User: The target is a nicotinamidase from Bacteroidota: MSETNKTHIVVDMLNDFISGTMACLNAENALSHSINYINTHPADKVVYVCDTHPVNHCSFTGYGGQWPAHCVVNTSGHEIHLSYYTRINDPNKRPHLNRIFHKGTSPIKEEYSGFQAVRSDGTPLSKILTKQVVVSGIATEYCILETVKDLVEAGHEVQVLLEGLGYVNQKDHRAAIEHMKSMGVKFI

The starting minibinder is: MKTPTEEFLDFLAAVAEYLEDGPASDDDFYEGMSVAEYNRYSVEFAAKLAENQFEQLLEQLARQ

This is the structural model for those sequences.
């Protein structure tokens, strides 16, 4: 492979979803699998989508939503897990300003999909993706499902790392996988 | 199993690699950016992450 054909989209591998206020099932295994995939696919680009909320976000139970406060900007819960900095062999695939895209920043909007997440220069993720994409992260039945729906609708060839998924509920996780398969998504 | 201090030092080492490698030549985020601008952004990014990691280290040590 002399050039990159794929973009790997790592969704919401943030401390609050791995061990924090909203720790998900399979999160630690998903962490290890995505890092191993990154290290064994040197031709791929890697981008990181991060749920990024103000303190008064509408998704929080204190503001009428269904979730505990999570991924609040400028907190450790919002950070990408330390392992992505220490266990990825290629520094150009680790989280950095050009590879991090934020979603959920408006206090009045639930934004599960990462497709329109924005980088610090205002560039939306949707503008810089390759035709072929690989998706991993958290949570299968929320942010992953909605991101994959948008990717398929936009005409991308979508693969998902089955073992690279964390989830809130196992039954809903399985249902979301079947939904994505029905859309033509390949699981690897 | 790494101690919290070892994890923090590993993080600092990983950050130093950003500075050694510089910007990718064909990355549109860095287009037109001087080396000095790149270094400033990289140091500012790393400083924020280190602040949060250092606070986590202090909390862990206080529990001992």
């Amino acid at each position: 492979m002399s050039e990159t054909n794929k973009t790997h989209i790592v969704v919401d591998m943030l401390n609050d979803f791995i061990s924090g206020t909203m720790a998900c099932l399979n999160a630690e295994n998903a962490l290890s699998h995505s890092i191993n995939y990154i290290n064994t696919h040197p031709a791929d680009k890697v981008v990181y989508v991060c749920d990024t909320h103000p303190v008064n976000h509408c998704s929080f139970t204190g503001y009428g939503g269904q979730w505990p406060a999570h991924c609040v900007v400028n907190t450790s819960g919002h950070e990408i897990h330390l392992s992505y900095y220490t266990r990825i062999n290629d520094p150009n695939k680790r989280p950095h300003l050009n590879r991090i895209f934020h979603k959920g920043t408006s206090p009045i909007k639930e934004e599960y999909s990462g497709f329109q997440a924005v980088r610090s220069d205002g560039t939306p993720l949707s503008k810089i993706l390759t035709k072929q994409v690989v998706v991993s992260g958290i949570a299968t039945e929320y942010c992953i499902l909605e991101t994959v729906k948008d990717l398929v609708e936009a005409g991308h060839e979508v693969q998902v790392l089955l073992e690279g998924l964390g989830y809130v509920n196992q039954k809903d996780h399985r249902a979301a996988i079947e939904h994505m398969k029905s859309m033509g998504v390949k699981f690897i | 199993m790494k101690t919290p201090t070892e994890e923090f030092l590993d993080f600092l080492a990983a950050v130093a690699e950003y500075l050694e490698d510089g910007p990718a030549s064909d990355d549109d985020f860095y287009e037109g950016m001087s080396v000095a601008e790149y270094n400033r952004y990289s140091v500012e990014f790393a400083a924020k992450l280190a602040e949060n990691q250092f606070e986590q280290l202090l909390e862990q040590l206080a529990r001992q």

Advisor: All structures and outcomes here are computed predictions, not laboratory measurements.

User: Is the binder predicted to improve with Phe29→Tyr in its loop?

Advisor: No, it is predicted to bind more poorly, so the start remains the reference, our best design so far. Phe29 rests against the target's Leu97, Asn98, Arg119 and Asp121. Tyrosine adds only a hydroxyl, but the variant has no reliable pose to show why it suffers.

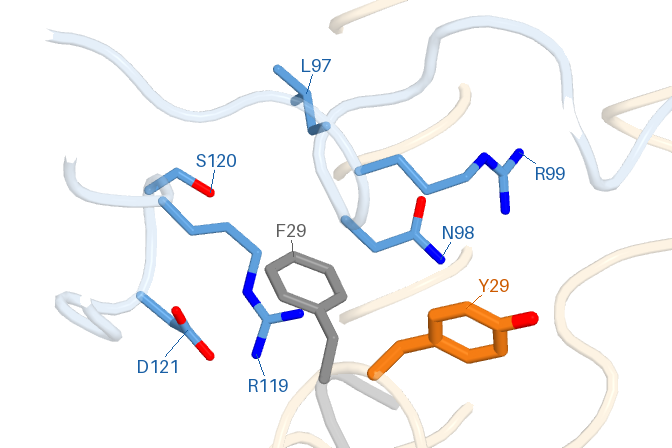
Phe29→Tyr near the target's Leu97, Asn98, Arg119 and Asp121, with the old side chain gray, the new one orange and target residues blue. Here and below, any dashes link polar atoms that lie close in one sampled model; the description keeps to bonds found in a majority of the models.

User: Does Glu17→Trp, in the binder's first helix, weaken predicted binding?

Advisor: Yes, the model favors the reference. Glu17 lies against the target's Pro91 and forms a salt bridge with its Arg94. The variant cannot be placed confidently, but losing that charge pair is a plausible cost.

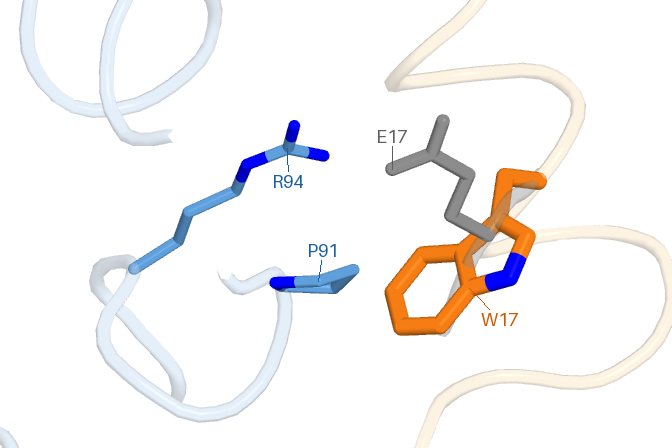
Glu17→Trp beside the target's Pro91 and Arg94.

User: Would Leu49→Ala, in the second helix, make a stronger or weaker candidate?

Advisor: Far stronger, by prediction, and it becomes the reference. Leu49 presses against the target's Glu79 and Tyr85, which alanine only grazes. Binder Gln53 shifts its hydrogen bond from target Glu79 to the backbone of target Ile80, while binder Ala14 and Gln56 reach target Tyr85 and Asn15, respectively. The smaller side chain may let both helices settle better.

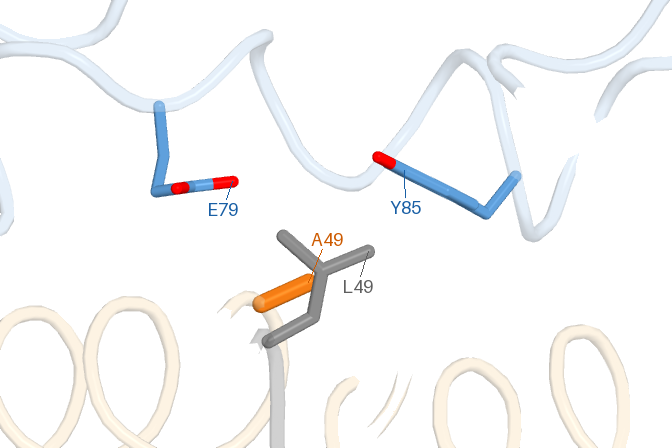
Leu49→Ala beside the target's Glu79 and Tyr85.

User: Do Glu7→Leu in the first helix, plus Tyr38→Ser and Phe45→Leu in the second, make a better binder?

Advisor: No, a far poorer one is predicted, and the reference stays. Glu7 contacts the target's Leu82 and hydrogen-bonds to its Ser83 and Thr86, while Tyr38 brushes target His96. Phe45 covers the target's Tyr85, Pro95, His96, Leu97 and Ile100. Removing that ring from a largely nonpolar patch could be costly, but no dependable pose emerges and the mutations cannot be separated.

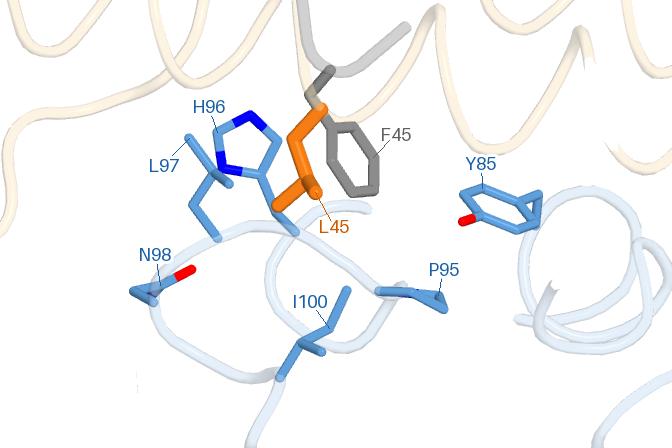
Phe45→Leu, with the variant laid onto the earlier pose, among the target's Tyr85, Pro95, His96, Leu97 and Ile100.

User: Is Tyr18→Met, in the first helix, expected to weaken binding?

Advisor: No, it is expected to strengthen it, and the mutation is kept. Tyr18 touches target His96 and hydrogen-bonds to the backbone of target Pro95. Methionine gives up that bond but nestles against the target's Tyr85, Pro91, Arg94 and His96, and the backbone of binder Ala14 gains a hydrogen bond to target Arg94. A flexible, nonpolar chain may follow this surface better than a rigid ring.

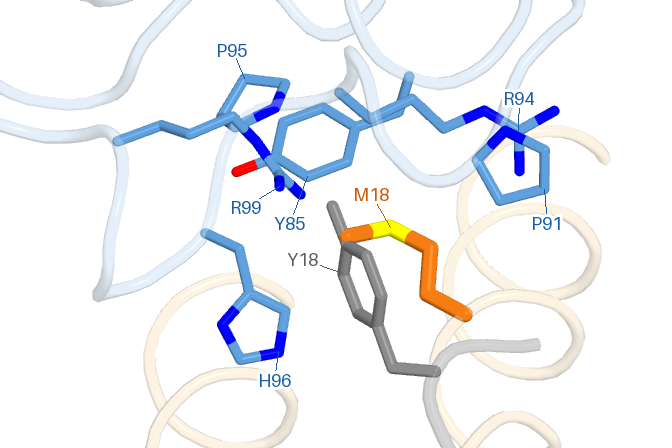
Tyr18→Met among the target's Tyr85, Pro91, Arg94, Pro95 and His96.

User: Would Glu7→Lys give a stronger or weaker candidate?

Advisor: Much weaker in the model, so it is dropped. Glu7 leans on target Leu82, whereas lysine finds no lasting partner. The pose shifts, and binder Lys48 leaves target Asn74. Charge reversal may be responsible, though the contacts do not show how.

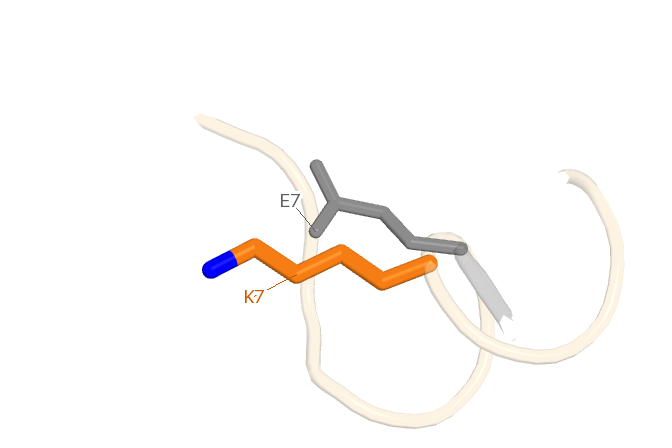
Glu7→Lys, with the old binder laid onto the new pose and no target residue close enough to draw.

User: Is the Gln56→His version better than the reference?

Advisor: No, they are predicted to be on par, so glutamine stays. Both residues reach target Asn15 from the second helix. Histidine lacks glutamine's hydrogen bond to target Ser19, suggesting that this bond adds little.

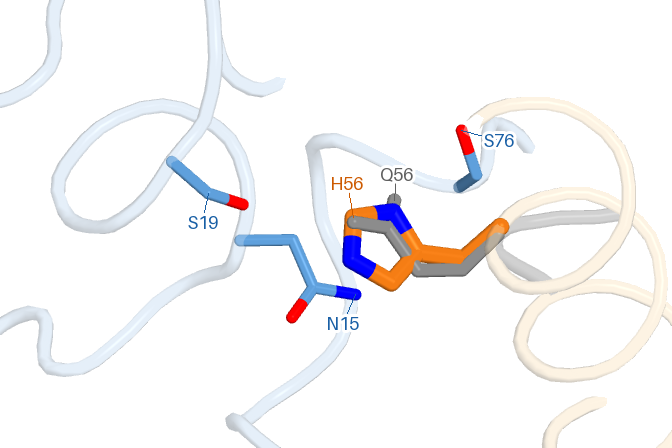
Gln56→His near the target's Asn15, Ser19 and Ser76.

User: Does combining Phe29→Tyr with Tyr41→Lys and Ala46→Leu, both in the second helix, weaken modelled binding?

Advisor: No, modelled binding is stronger, and all three enter the reference. Tyr29 keeps phenylalanine's contacts and adds a hydrogen bond to target Ser120. Lys41, like the tyrosine before it, only skims target Leu97. Leu46 reaches target His96, where alanine had no stable contact. Elsewhere, binder Gln56 bonds to target Ser76, while binder Val15 and Met18 lose target Tyr85 and Pro91, respectively. Phe29→Tyr alone fared worse in the starting design, so context seems to matter, and no single mutation can take the credit.

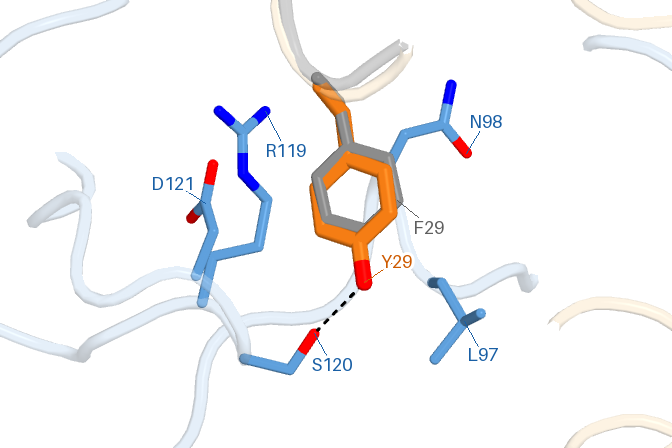
Phe29→Tyr among the target's Leu97, Asn98, Arg119, Ser120 and Asp121.

User: Would Glu7→Leu, Met18→Ile and Tyr30→Leu together make a stronger or weaker candidate?

Advisor: Far weaker, the prediction says, and none is kept. In the reference, Glu7 grazes the target's Leu82 and Thr86, Met18 fits against its Tyr85, Arg94 and His96, and binder loop residue Tyr30 rests on target Asn98. Branched isoleucine might fit less well than methionine, but with no trustworthy pose the cause is unresolved.

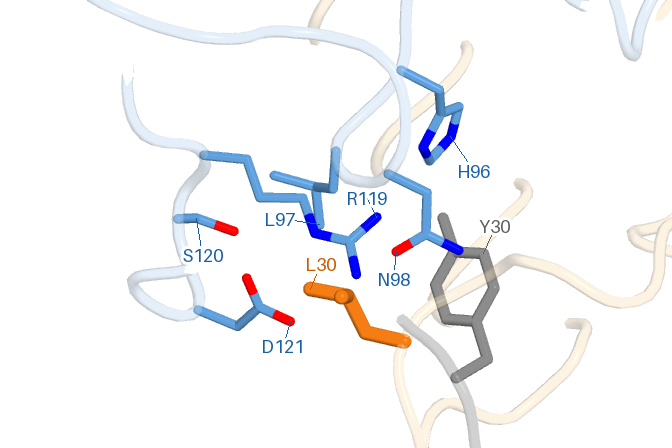
Tyr30→Leu near the target's His96, Leu97 and Asn98.

User: Does the reversal Ala49→Leu give a better binder now?

Advisor: No, computed binding is poorer, so alanine stays. Leucine turns a glancing contact with target Tyr85 into a full one, and binder Met18 and Tyr30 gain target Pro91 and Leu97, respectively. However, binder Asp27 loses its hold on target Asn98, and binder Asp28 its salt bridge to target Arg119. Bulk here again seems to compromise contacts elsewhere.

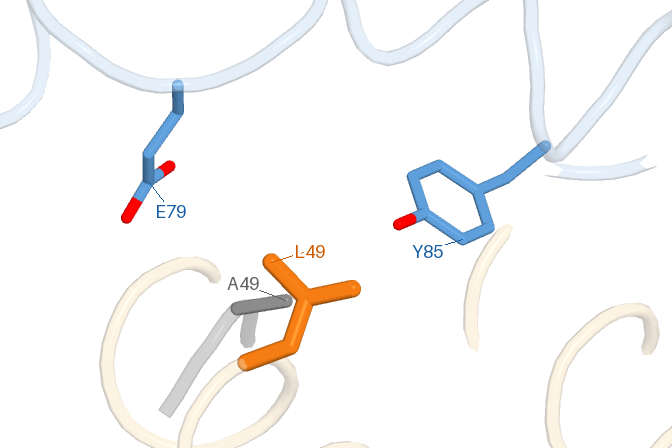
Ala49→Leu beside the target's Glu79 and Tyr85.

User: Do Phe8→Leu in the first helix, with Tyr38→Arg and Glu55→Asp in the second, weaken predicted binding?

Advisor: Yes, it is predicted to be weaker, and the reference holds. Phe8 and Tyr38 lightly touch the target's Leu82 and His96, respectively, and their replacements make no steady contact. Asp55 brushes target Ser76 as glutamate does. Binder Leu46 also loses target His96, and binder Gln53 loses target Glu79, so these peripheral residues may help position others.

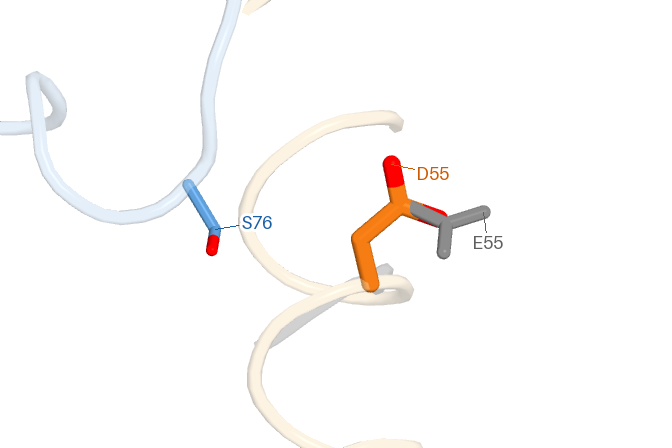
Glu55→Asp beside the target's Ser76.

User: Would Ala14→Leu, Ala49→Gly and Asn52→Thr make a stronger or weaker candidate?

Advisor: Much weaker, by computation, so all are discarded. Ala14 sits against target Tyr85 with its backbone bonded to target Arg94. Ala49 skims the target's Glu79 and Tyr85, and Asn52 touches target Thr75 and hydrogen-bonds to target Glu79. The variant has no convincing pose. Leucine could crowd the first helix's interface, glycine could loosen the second helix, and threonine could miss the bond, but this round cannot distinguish them.

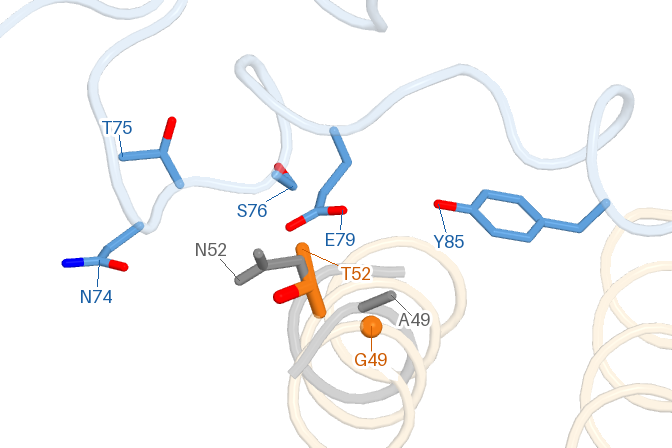
Asn52→Thr and Ala49→Gly near the target's Thr75, Glu79 and Tyr85.

User: Is Phe11→Trp, in the first helix, an improvement on the reference?

Advisor: No, it is a poorer binder in the model, and phenylalanine stays. Both rings lie against the target's Leu82 and Tyr85, but binder Gln53 loses its contact with that leucine. The larger ring may disturb neighboring packing.

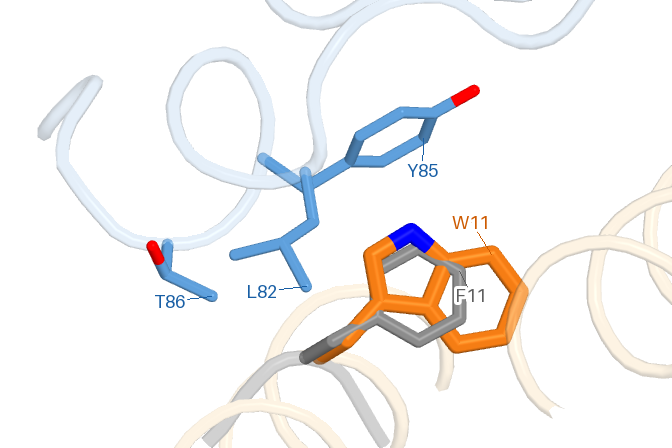
Phe11→Trp beside the target's Leu82, Tyr85 and Thr86.

User: Is Gln56→His expected to weaken the current reference?

Advisor: No, expected binding is about equivalent, and the reference is unchanged. Histidine keeps the contact with target Asn15 but drops the hydrogen bond, now to target Ser76, and binder Gln53 loses target Glu79. Once more, glutamine's bond appears dispensable.

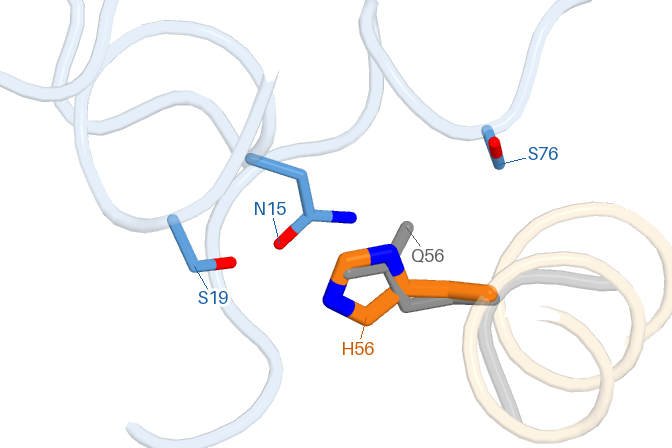
Gln56→His with the target's Asn15, Ser19 and Ser76.

User: Would Tyr29→Leu, Ser42→Arg and Leu46→His give a stronger or weaker candidate?

Advisor: Weaker, according to the prediction, so none carries forward. Leu29 loses tyrosine's whole footprint on the target's Leu97, Asn98 and Arg119 through Asp121. In the second helix, Arg42 trades serine's hydrogen bond to target His96 for packing against the target's His96 and Leu97, while His46 keeps leucine's contact with that histidine and adds a hydrogen bond. Other contacts come and go, including a lost bond from binder Glu59 to target Ser76. The missing ring is a plausible cause, though it is not isolated.

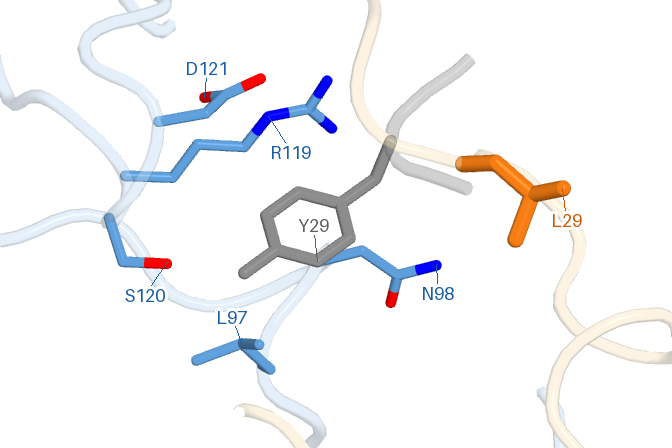
Tyr29→Leu near the target's Leu97, Asn98, Arg119, Ser120 and Asp121.

User: Does Ala14→Phe weaken computed binding?

Advisor: Yes, computed binding is far weaker, and alanine stays. Phenylalanine contacts the target's Tyr85 and Arg94 but lacks alanine's backbone hydrogen bond to that arginine. Binder Glu17 loses target Pro91 and its salt bridge to target Arg94, and binder Met18 leaves target Tyr85. New bonds from binder Glu7 to target Thr86 and binder Asp28 to target Asn98 apparently cannot compensate. The ring probably wedges this part of the helix away.

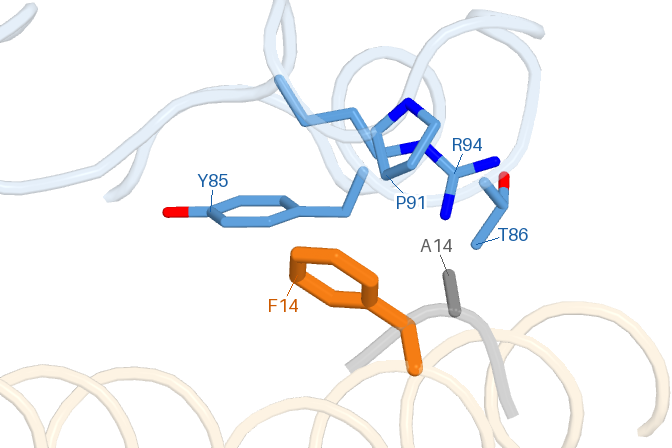
Ala14→Phe among the target's Tyr85, Thr86, Pro91 and Arg94.

User: Which design is best overall?

Advisor: The one carrying Tyr18→Met, Phe29→Tyr, Tyr41→Lys, Ala46→Leu and Leu49→Ala. It is predicted to bind far better than the start, with a confidently modelled interface.

Its sequence is: MKTPTEEFLDFLAAVAEMLEDGPASDDDYYEGMSVAEYNRKSVEFLAKAAENQFEQLLEQLARQ

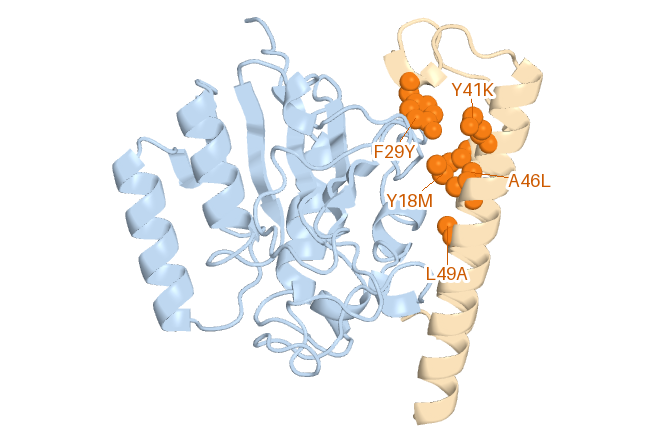
The whole final complex, with the target pale blue, the binder pale orange and side chains that differ from the start as orange spheres.

User: What does this target want from a binder?

Advisor: The predictions favor close packing around the target's Tyr85 and His96. On the binder, that means small alanines at 14 and 49, flexible methionine at 18 and phenylalanine at 11. Phe45, Leu46 and an aromatic ring at loop position 29 also carry the interface, though support for them comes from contacts and combined mutations.

Polar partners surround this core: binder Glu17 and Asp28 pair with target Arg94 and Arg119, while binder Asp27, Ser42 and Asn52 hydrogen-bond to target Asn98, His96 and Glu79, respectively. Binder position 56 accepts glutamine or histidine.

The predictions disfavor bulk at binder positions 14 and 49, tryptophan at 11 or 17, and lysine at 7. A larger side chain can add a local contact here yet cost the binder a salt bridge elsewhere.